Side-chain changes in a nanobody against a YdhG-like protein

The target was a YdhG-like domain-containing protein from unclassified Bacteroides: MNDDPKVIEYINAAQSHQKEIMLTIRKMIFELVPDVGEAIKWGTPVYSRIKNICYMAAFKKHVTFAFYNGQMLKDPDGILEGTGKMMKHIKFKKIEDVDQEQIKKWILEGFYV

The starting nanobody, numbered sequentially along its chain, was: QVQLVESGGGLVQAGGSLRLSCAASESTDDVYAMGWFRQAPGPEREFVATIGWNIGGTYYRNSVKGRFTISRDNAKNTVYLQMNNMKPEDTAVYYCAAKLRPGDYTEDEYDYWGQGTQVTVSS

Modelled complex:
Amino acid sequence: MNDDPKVIEYINAAQSHQKEIMLTIRKMIFELVPDVGEAIKWGTPVYSRIKNICYMAAFKKHVTFAFYNGQMLKDPDGILEGTGKMMKHIKFKKIEDVDQEQIKKWILEGFYV
Amino acid sequence: QVQLVESGGGLVQAGGSLRLSCAASESTDDVYAMGWFRQAPGPEREFVATIGWNIGGTYYRNSVKGRFTISRDNAKNTVYLQMNNMKPEDTAVYYCAAKLRPGDYTEDEYDYWGQGTQVTVSS
């Protein structure tokens, strides 16, 4: 695992509730994908194995967690959003929006399927 | 929908300075980054600079690093491009652009565009 200090700077620049959301997502990624690469790419934290798998981004009123190949994720309830061919995302406004059990399943699917 | 209006273009002598402004007239809650592109006589708009709209830093085309500075004033929904030590090759129509998601700095990754403002650098 190779943490990137620029990602920490990004997270620390966010509002406190957004920082909490991003740290929670980051912790889940590192726990589930011990060999993950972490970097700032195009102004956002990007997580990769061989290729870019997901990113998180802090907007004014929400945090977006997105998967580059999100169309391949199991989402029978249609929770993921996106108008592109492959990319899907979910938006979080507060920490209670982060369903960790679901998010962990998508992290595993994105990195290992 | 984001509407972008550029201002500040004009004629400047080589070595001089010019400051461009781009005001967004609608909500920018969904904007991830703002940027500037330019189009000289020829087929393509080229990337100049971009700045993260909520958080994130700046990125510049190599030929303008050290001479151009992008900045923002979120209270005014405005992005600026300060252009110093200008050269004849900086002559172009400059376009403000907004992107709604992270991505590379190619033209197709920007979702909304201004109408452009002419910048002419005389030798």

All structures and binding outcomes here were computed, not measured.

The first variant changed asparagine 54 to tyrosine in CDR2 and tyrosine 105 to phenylalanine in CDR3. Asn54 had rested on target Ala58 and Phe59, hydrogen bonding to their backbone, while Tyr105 lay against target Trp42. The pair was a predicted gain for binding and became the working design. Tyr54 gave up those bonds but reached further, to target Ala14, Gln15, Gln18 and Lys60, hydrogen bonding to the glutamines, and Phe105 stayed on Trp42. The wider footprint may have helped, though neither change was tested alone.

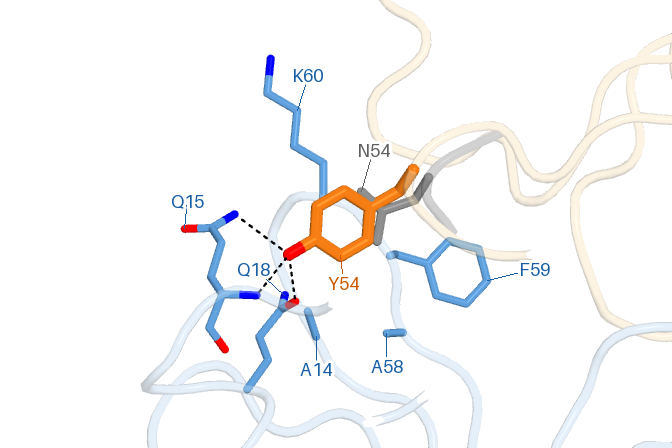
Asparagine 54 to tyrosine, with the old side chain gray, the new one orange, and target residues including Gln15, Gln18 and Phe59 blue. Each close-up shows one of several predicted models, with close polar atoms joined by dashes; the description keeps to bonds found in a majority of the models.

In CDR1, tyrosine 32 was changed to arginine. Its ring had contacted target Ala57 and Phe59, and it hydrogen bonded to target Tyr10, Thr44 and the Gly43 backbone. Predicted affinity was far lower than the working design's. No reliable pose emerged, but a flexible, charged chain was presumably a poor substitute for a ring that combined packing with a well-placed hydroxyl.

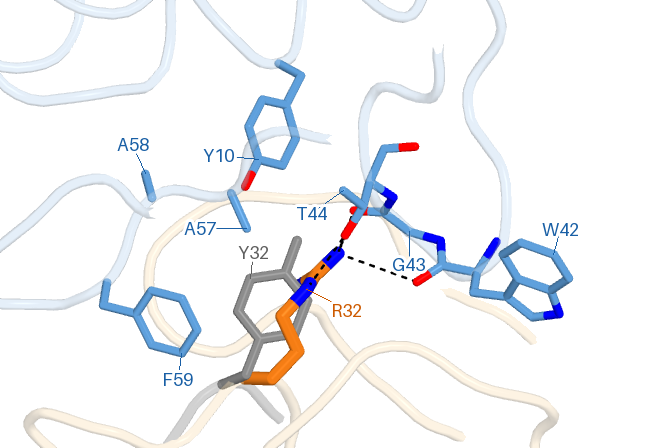
Tyrosine 32 to arginine, near target Tyr10, Gly43, Thr44, Ala57 and Phe59.

The next variant combined tyrosine 32 to alanine with tyrosine 54 to arginine, replacing the ring beside target Thr44 and Ala57 and the one beside target Gln15 and Lys60. The prediction classed it as strongly affinity-reducing. The binder could not be placed with confidence. Removing both rings from around target Phe59 probably cost much of the packing, although their shares could not be separated.

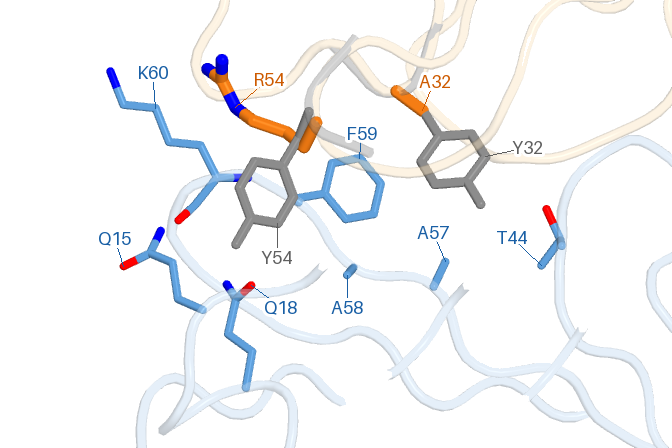
Tyrosine 32 to alanine and tyrosine 54 to arginine, laid onto the earlier design's pose near target Gln15, Thr44, Phe59 and Lys60.

Aspartate 104, which lay against target Trp42 from CDR3, was changed to proline. With this change, binding was expected to be better, and it was kept. Pro104 held the same contact, while binder Tyr54 lost touch with target Ala14. A nonpolar ring plausibly suited the indole better than a carboxylate did, and it may also have stiffened the loop.

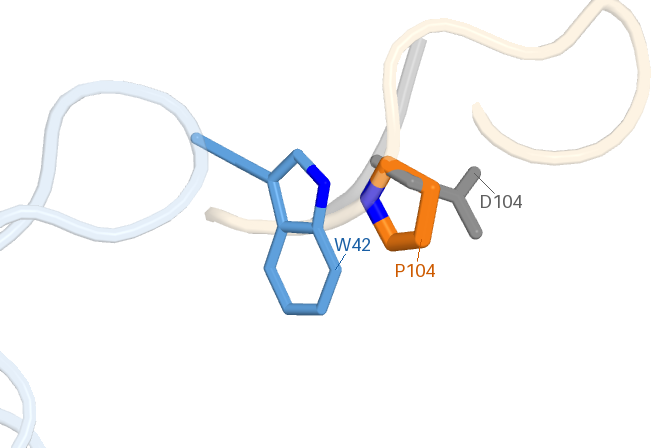
Aspartate 104 to proline, beside target Trp42.

In CDR2, isoleucine 55 was changed to valine. It had sat against Tyr10 and Ala13 of a target helix and the nearby Ala14 and Ala58. This was a computed gain for binding, and Val55 joined the working design. Valine touched the same residues, and binder Asp29 shifted its packing from target Lys61 to Lys60. The contacts did not explain the gain, though a shallow site might favor the smaller side chain.

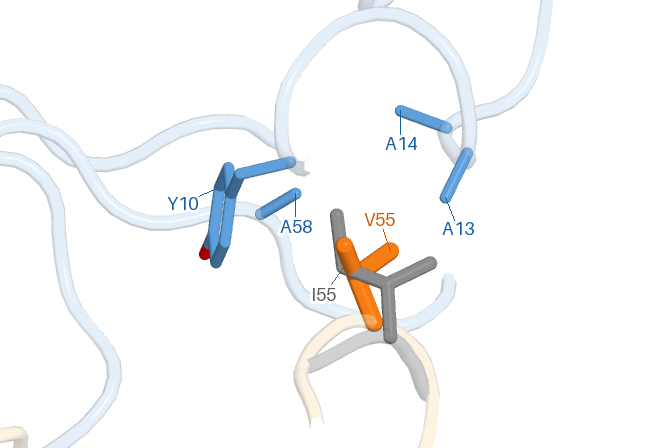
Isoleucine 55 to valine, among target Tyr10, Ala13, Ala14 and Ala58.

Glycine 103 in CDR3, which only grazed target Trp42, was changed to aspartate. Modelled affinity fell far below that of the working design. Asp103 reached target Met87, an unpromising partner for a charge. Sitting between prolines, this position may also have needed the backbone freedom of glycine.

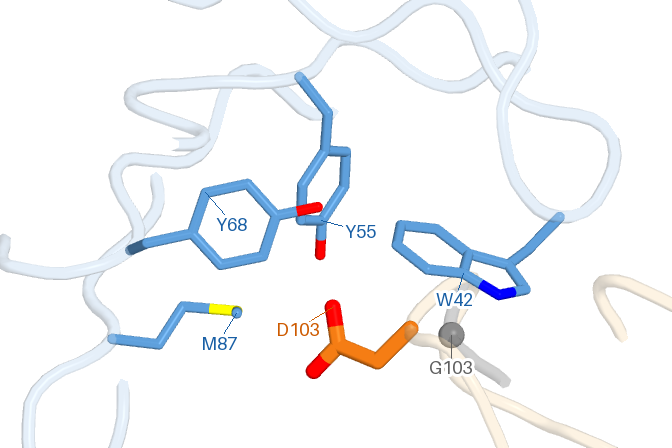
Glycine 103 to aspartate, with target Trp42, Tyr55, Tyr68 and Met87.

Glycine 103, at the edge of target Trp42, was then changed to proline. This was predicted to be strongly affinity-reducing. Pro103 met target Thr44 and made a backbone hydrogen bond to target Tyr55, but binder Pro102 traded target Thr44 for Phe59, and binder Pro104 left Trp42. Three consecutive prolines apparently forced the loop into a less suitable shape.

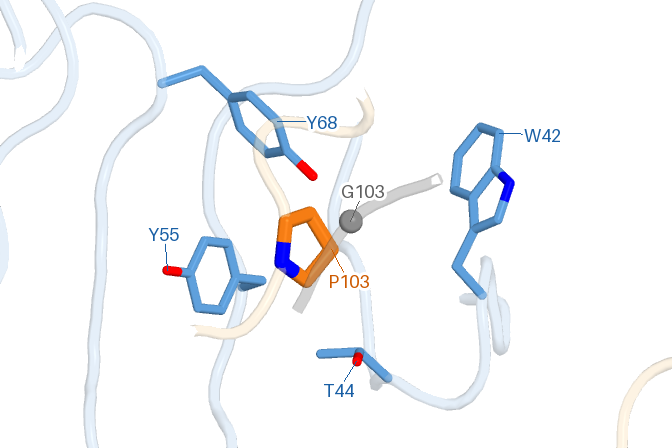
Glycine 103 to proline, with target Trp42, Thr44, Tyr55 and Tyr68.

Valine 31 in CDR1, in marginal contact with target Phe59, was changed to threonine. Binding was expected to be comparable, and the working design kept valine. Thr31 was just as peripheral, so exchanging a methyl for a hydroxyl probably made little difference to the interface.

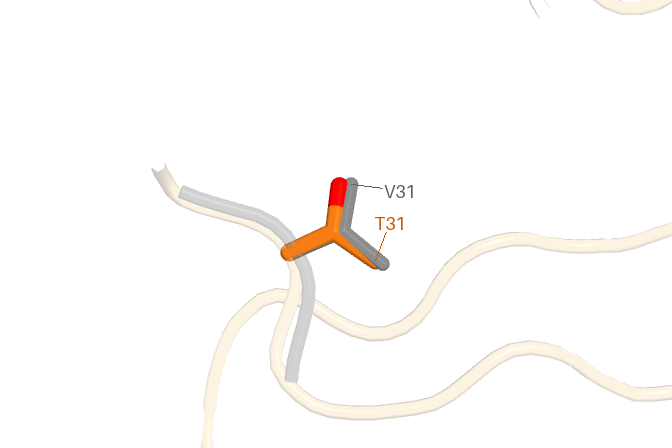
Valine 31 to threonine, with no target residue close enough to draw.

Proline 102 in CDR3 was changed to leucine. It had rested on the target's strand residues Thr44, Tyr55 and Ala57. The change was a large predicted loss for binding. Leu102 kept Thr44 and Tyr55 and exchanged Ala57 for target Trp42, while binder Tyr32 lost its hydrogen bonds to target Tyr10 and Thr44. The compact proline seemed to help seat that tyrosine.

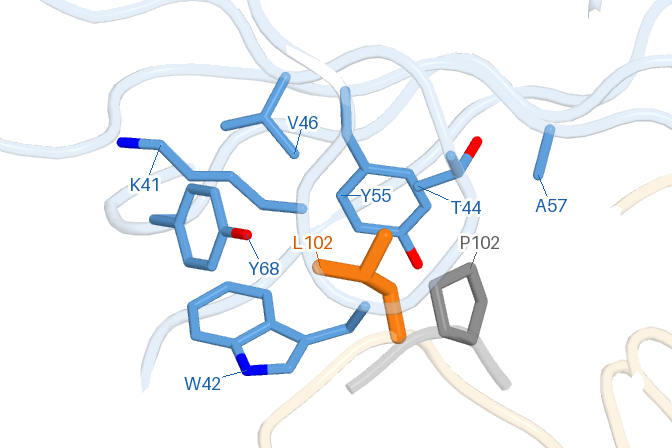
Proline 102 to leucine, near target Trp42, Thr44, Tyr55 and Ala57.

Aspartate 30 in CDR1, which only brushed target Phe59, was changed to leucine. Computed affinity was about the same as the working design's, and the change was not adopted. Leu30 skimmed target Phe59 and His62, probably burying too little surface for its hydrophobicity to count.

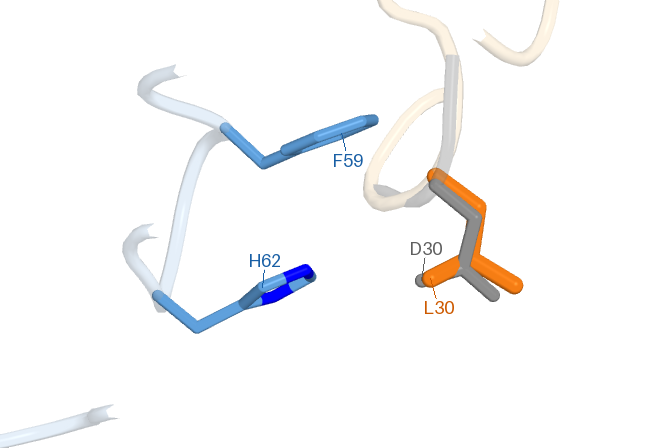
Aspartate 30 to leucine, near target Phe59 and His62.

Valine 55, seated against target Tyr10, Ala13, Ala14 and Ala58, was changed to methionine. The prediction classed this as affinity-reducing. Met55 kept those partners, but binder Tyr32 exchanged its hydrogen bonds to target Tyr10 and Thr44 for bonding to the Trp42 backbone. The longer chain may have nudged the binder out of register, at a cost that a new salt bridge from binder Asp30 to target Lys91 did not repay.

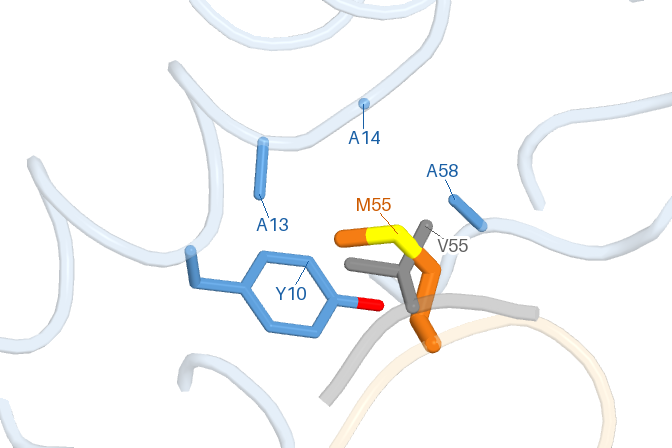
Valine 55 to methionine, among target Tyr10, Ala13, Ala14 and Ala58.

Another variant changed glycine 103 to tryptophan, where the binder had lightly touched target Trp42. With this change, binding was expected to be far poorer. Trp103 lay against target Tyr55, but that contact presumably could not offset the strain of fitting a bulky residue into the loop.

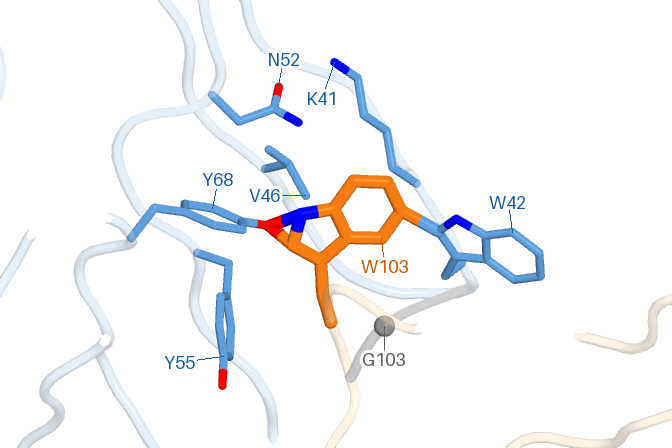
Glycine 103 to tryptophan, near target Trp42, Tyr55 and Tyr68.

Leucine 100 in CDR3, just within reach of target Phe59, was changed to isoleucine. The change was binding-neutral in the prediction, and leucine stayed. Ile100 made the same faint contact, suggesting that the branching of this side chain mattered little.

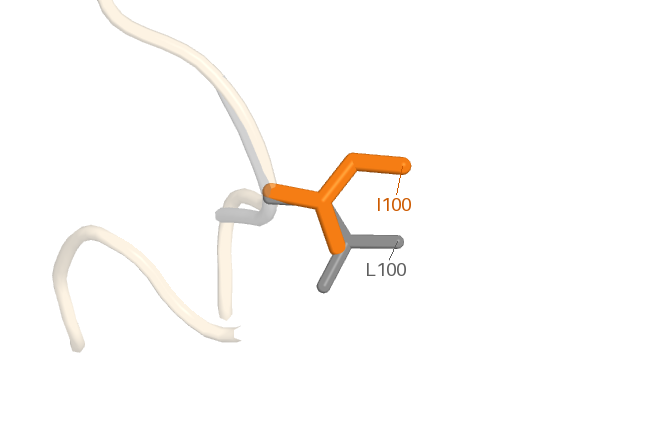
Leucine 100 to isoleucine, with no target residue near enough to show.

Glycine 103, with its slight contact to target Trp42, was changed to tyrosine. Predicted affinity was far lower than that of the working design. Tyr103 met target Met87, and binder Phe105 came away from Trp42. The added ring seemed to disturb the loop's hold on the tryptophan.

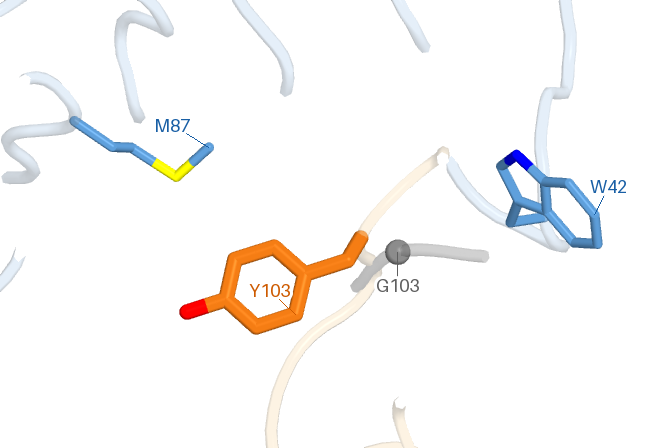
Glycine 103 to tyrosine, with target Trp42 and Met87.

Two CDR1 changes came together, aspartate 29 to tryptophan and tyrosine 32 to tryptophan. Asp29 had formed salt bridges with target Lys60 and Lys61, and Tyr32 had hydrogen bonded to target Tyr10, Gly43 and Thr44. The pair was computed to be strongly affinity-reducing. Trp29 found no stable partner, and Trp32 lay on target Trp42, Gly43 and Phe59 without the hydrogen bonds. Either loss of polar contacts, or both, could have been responsible.

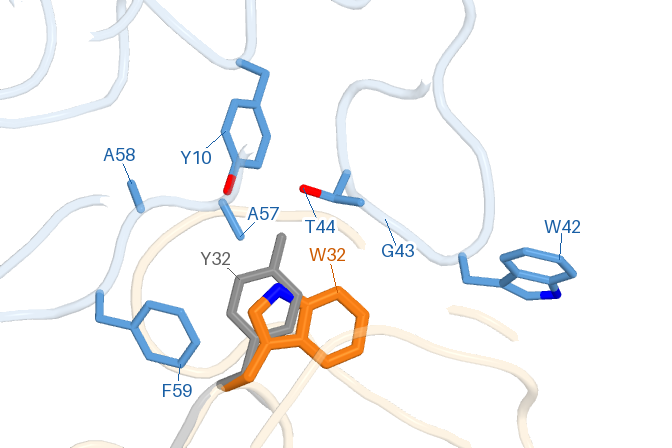
Tyrosine 32 to tryptophan, near target Tyr10, Trp42, Gly43, Thr44 and Phe59.

Glycine 103, on the fringe of target Trp42, was changed to valine. Binding was expected to be much poorer. Val103 touched Trp42 as faintly as glycine had, so the contacts offered no explanation. A beta-branched residue may have resisted the backbone shape the loop needed.

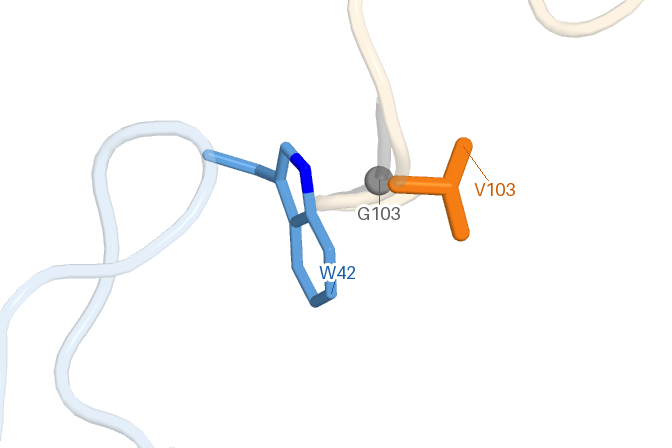
Glycine 103 to valine, beside target Trp42.

Proline 102, lying on target Thr44, Tyr55 and Ala57, was changed to threonine. This was a large modelled loss for binding. Thr102 retained only Tyr55, and binder Tyr32 swapped its original hydrogen bonds to target Tyr10 and Thr44 for backbone bonds at Trp42 and Thr44. As with leucine, removing the proline appeared to unseat the tyrosine.

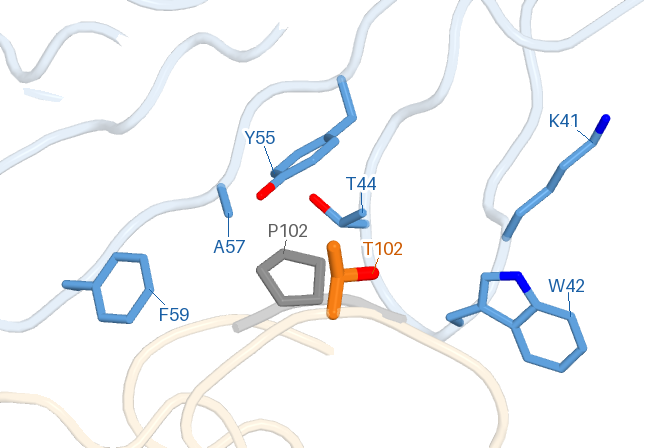
Proline 102 to threonine, near target Trp42, Thr44, Tyr55 and Ala57.

Valine 55 was changed to leucine at the patch formed by target Tyr10, Ala13, Ala14 and Ala58. Computed affinity was lower than the working design's. Leu55 covered the same patch, but binder Asp29 lost its salt bridge to target Lys60, and binder Tyr32 let go of Tyr10 and bonded to the target backbone at Trp42 and Thr44. Extra reach again seemed to displace the binder.

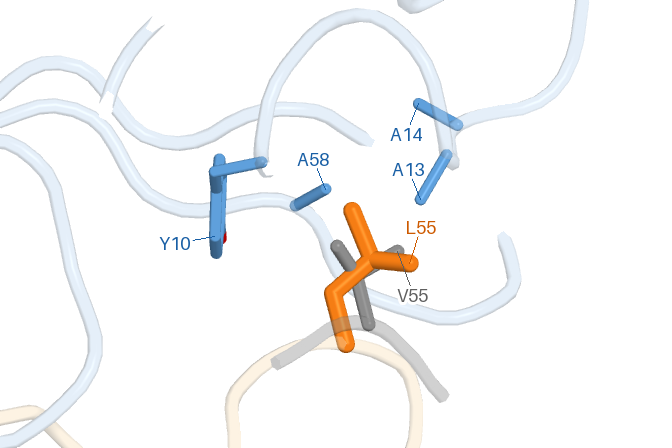
Valine 55 to leucine, among target Tyr10, Ala13, Ala14 and Ala58.

Valine 55, against that same target tyrosine and alanines, was also changed to asparagine. The prediction classed it as strongly affinity-reducing. Asn55 kept only target Tyr10, probably because a polar amide gained little from the alanine methyl groups in return for shedding water.

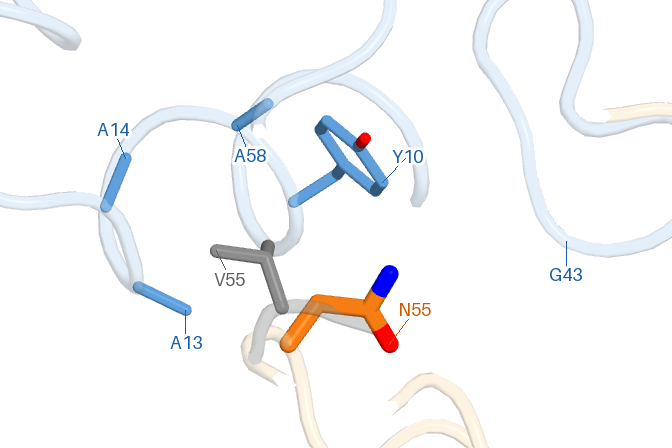
Valine 55 to asparagine, with target Tyr10, Ala13, Ala14, Gly43 and Ala58.

The best design carried asparagine 54 to tyrosine, isoleucine 55 to valine, aspartate 104 to proline and tyrosine 105 to phenylalanine. It was predicted to bind far better than the starting nanobody, with a confidently modelled interface.

Its sequence was: QVQLVESGGGLVQAGGSLRLSCAASESTDDVYAMGWFRQAPGPEREFVATIGWYVGGTYYRNSVKGRFTISRDNAKNTVYLQMNNMKPEDTAVYYCAAKLRPGPFTEDEYDYWGQGTQVTVSS

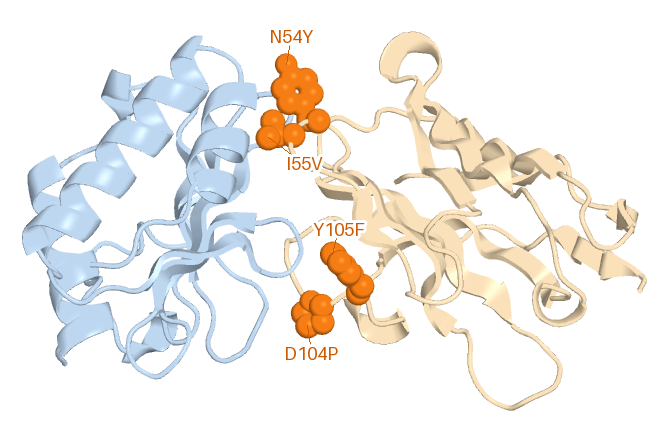
The final complex, with the target pale blue, the binder pale orange and the side chains that differ from the start as orange spheres.

The predictions favored a binder built around Tyr32, with its ring on target Ala57 and Phe59 and its hydrogen bonds to target Tyr10, Thr44 and the Gly43 backbone intact. They favored a small hydrophobic residue at binder position 55, where valine did better than longer chains and much better than asparagine. In CDR3 they favored Pro102 on the target's strands, glycine at 103, and the nonpolar rings of Pro104 and Phe105 on target Trp42. Binder Asp29 supplied a negative charge for target Lys60 and Lys61, and binder Tyr59 rested on target Gly43. Binder Tyr54 ended up against target Phe59 and Lys60 without its early glutamine bonds. The individual worth of binder Asp29, Tyr54 and Phe105 was never isolated.

The changes tried at the binder's peripheral positions 30, 31 and 100 made little predicted difference. What the predictions argued against was replacing binder Tyr32 or Pro102, adding length or polarity at 55, and putting any of the tested side chains at 103, even when it gained a new contact.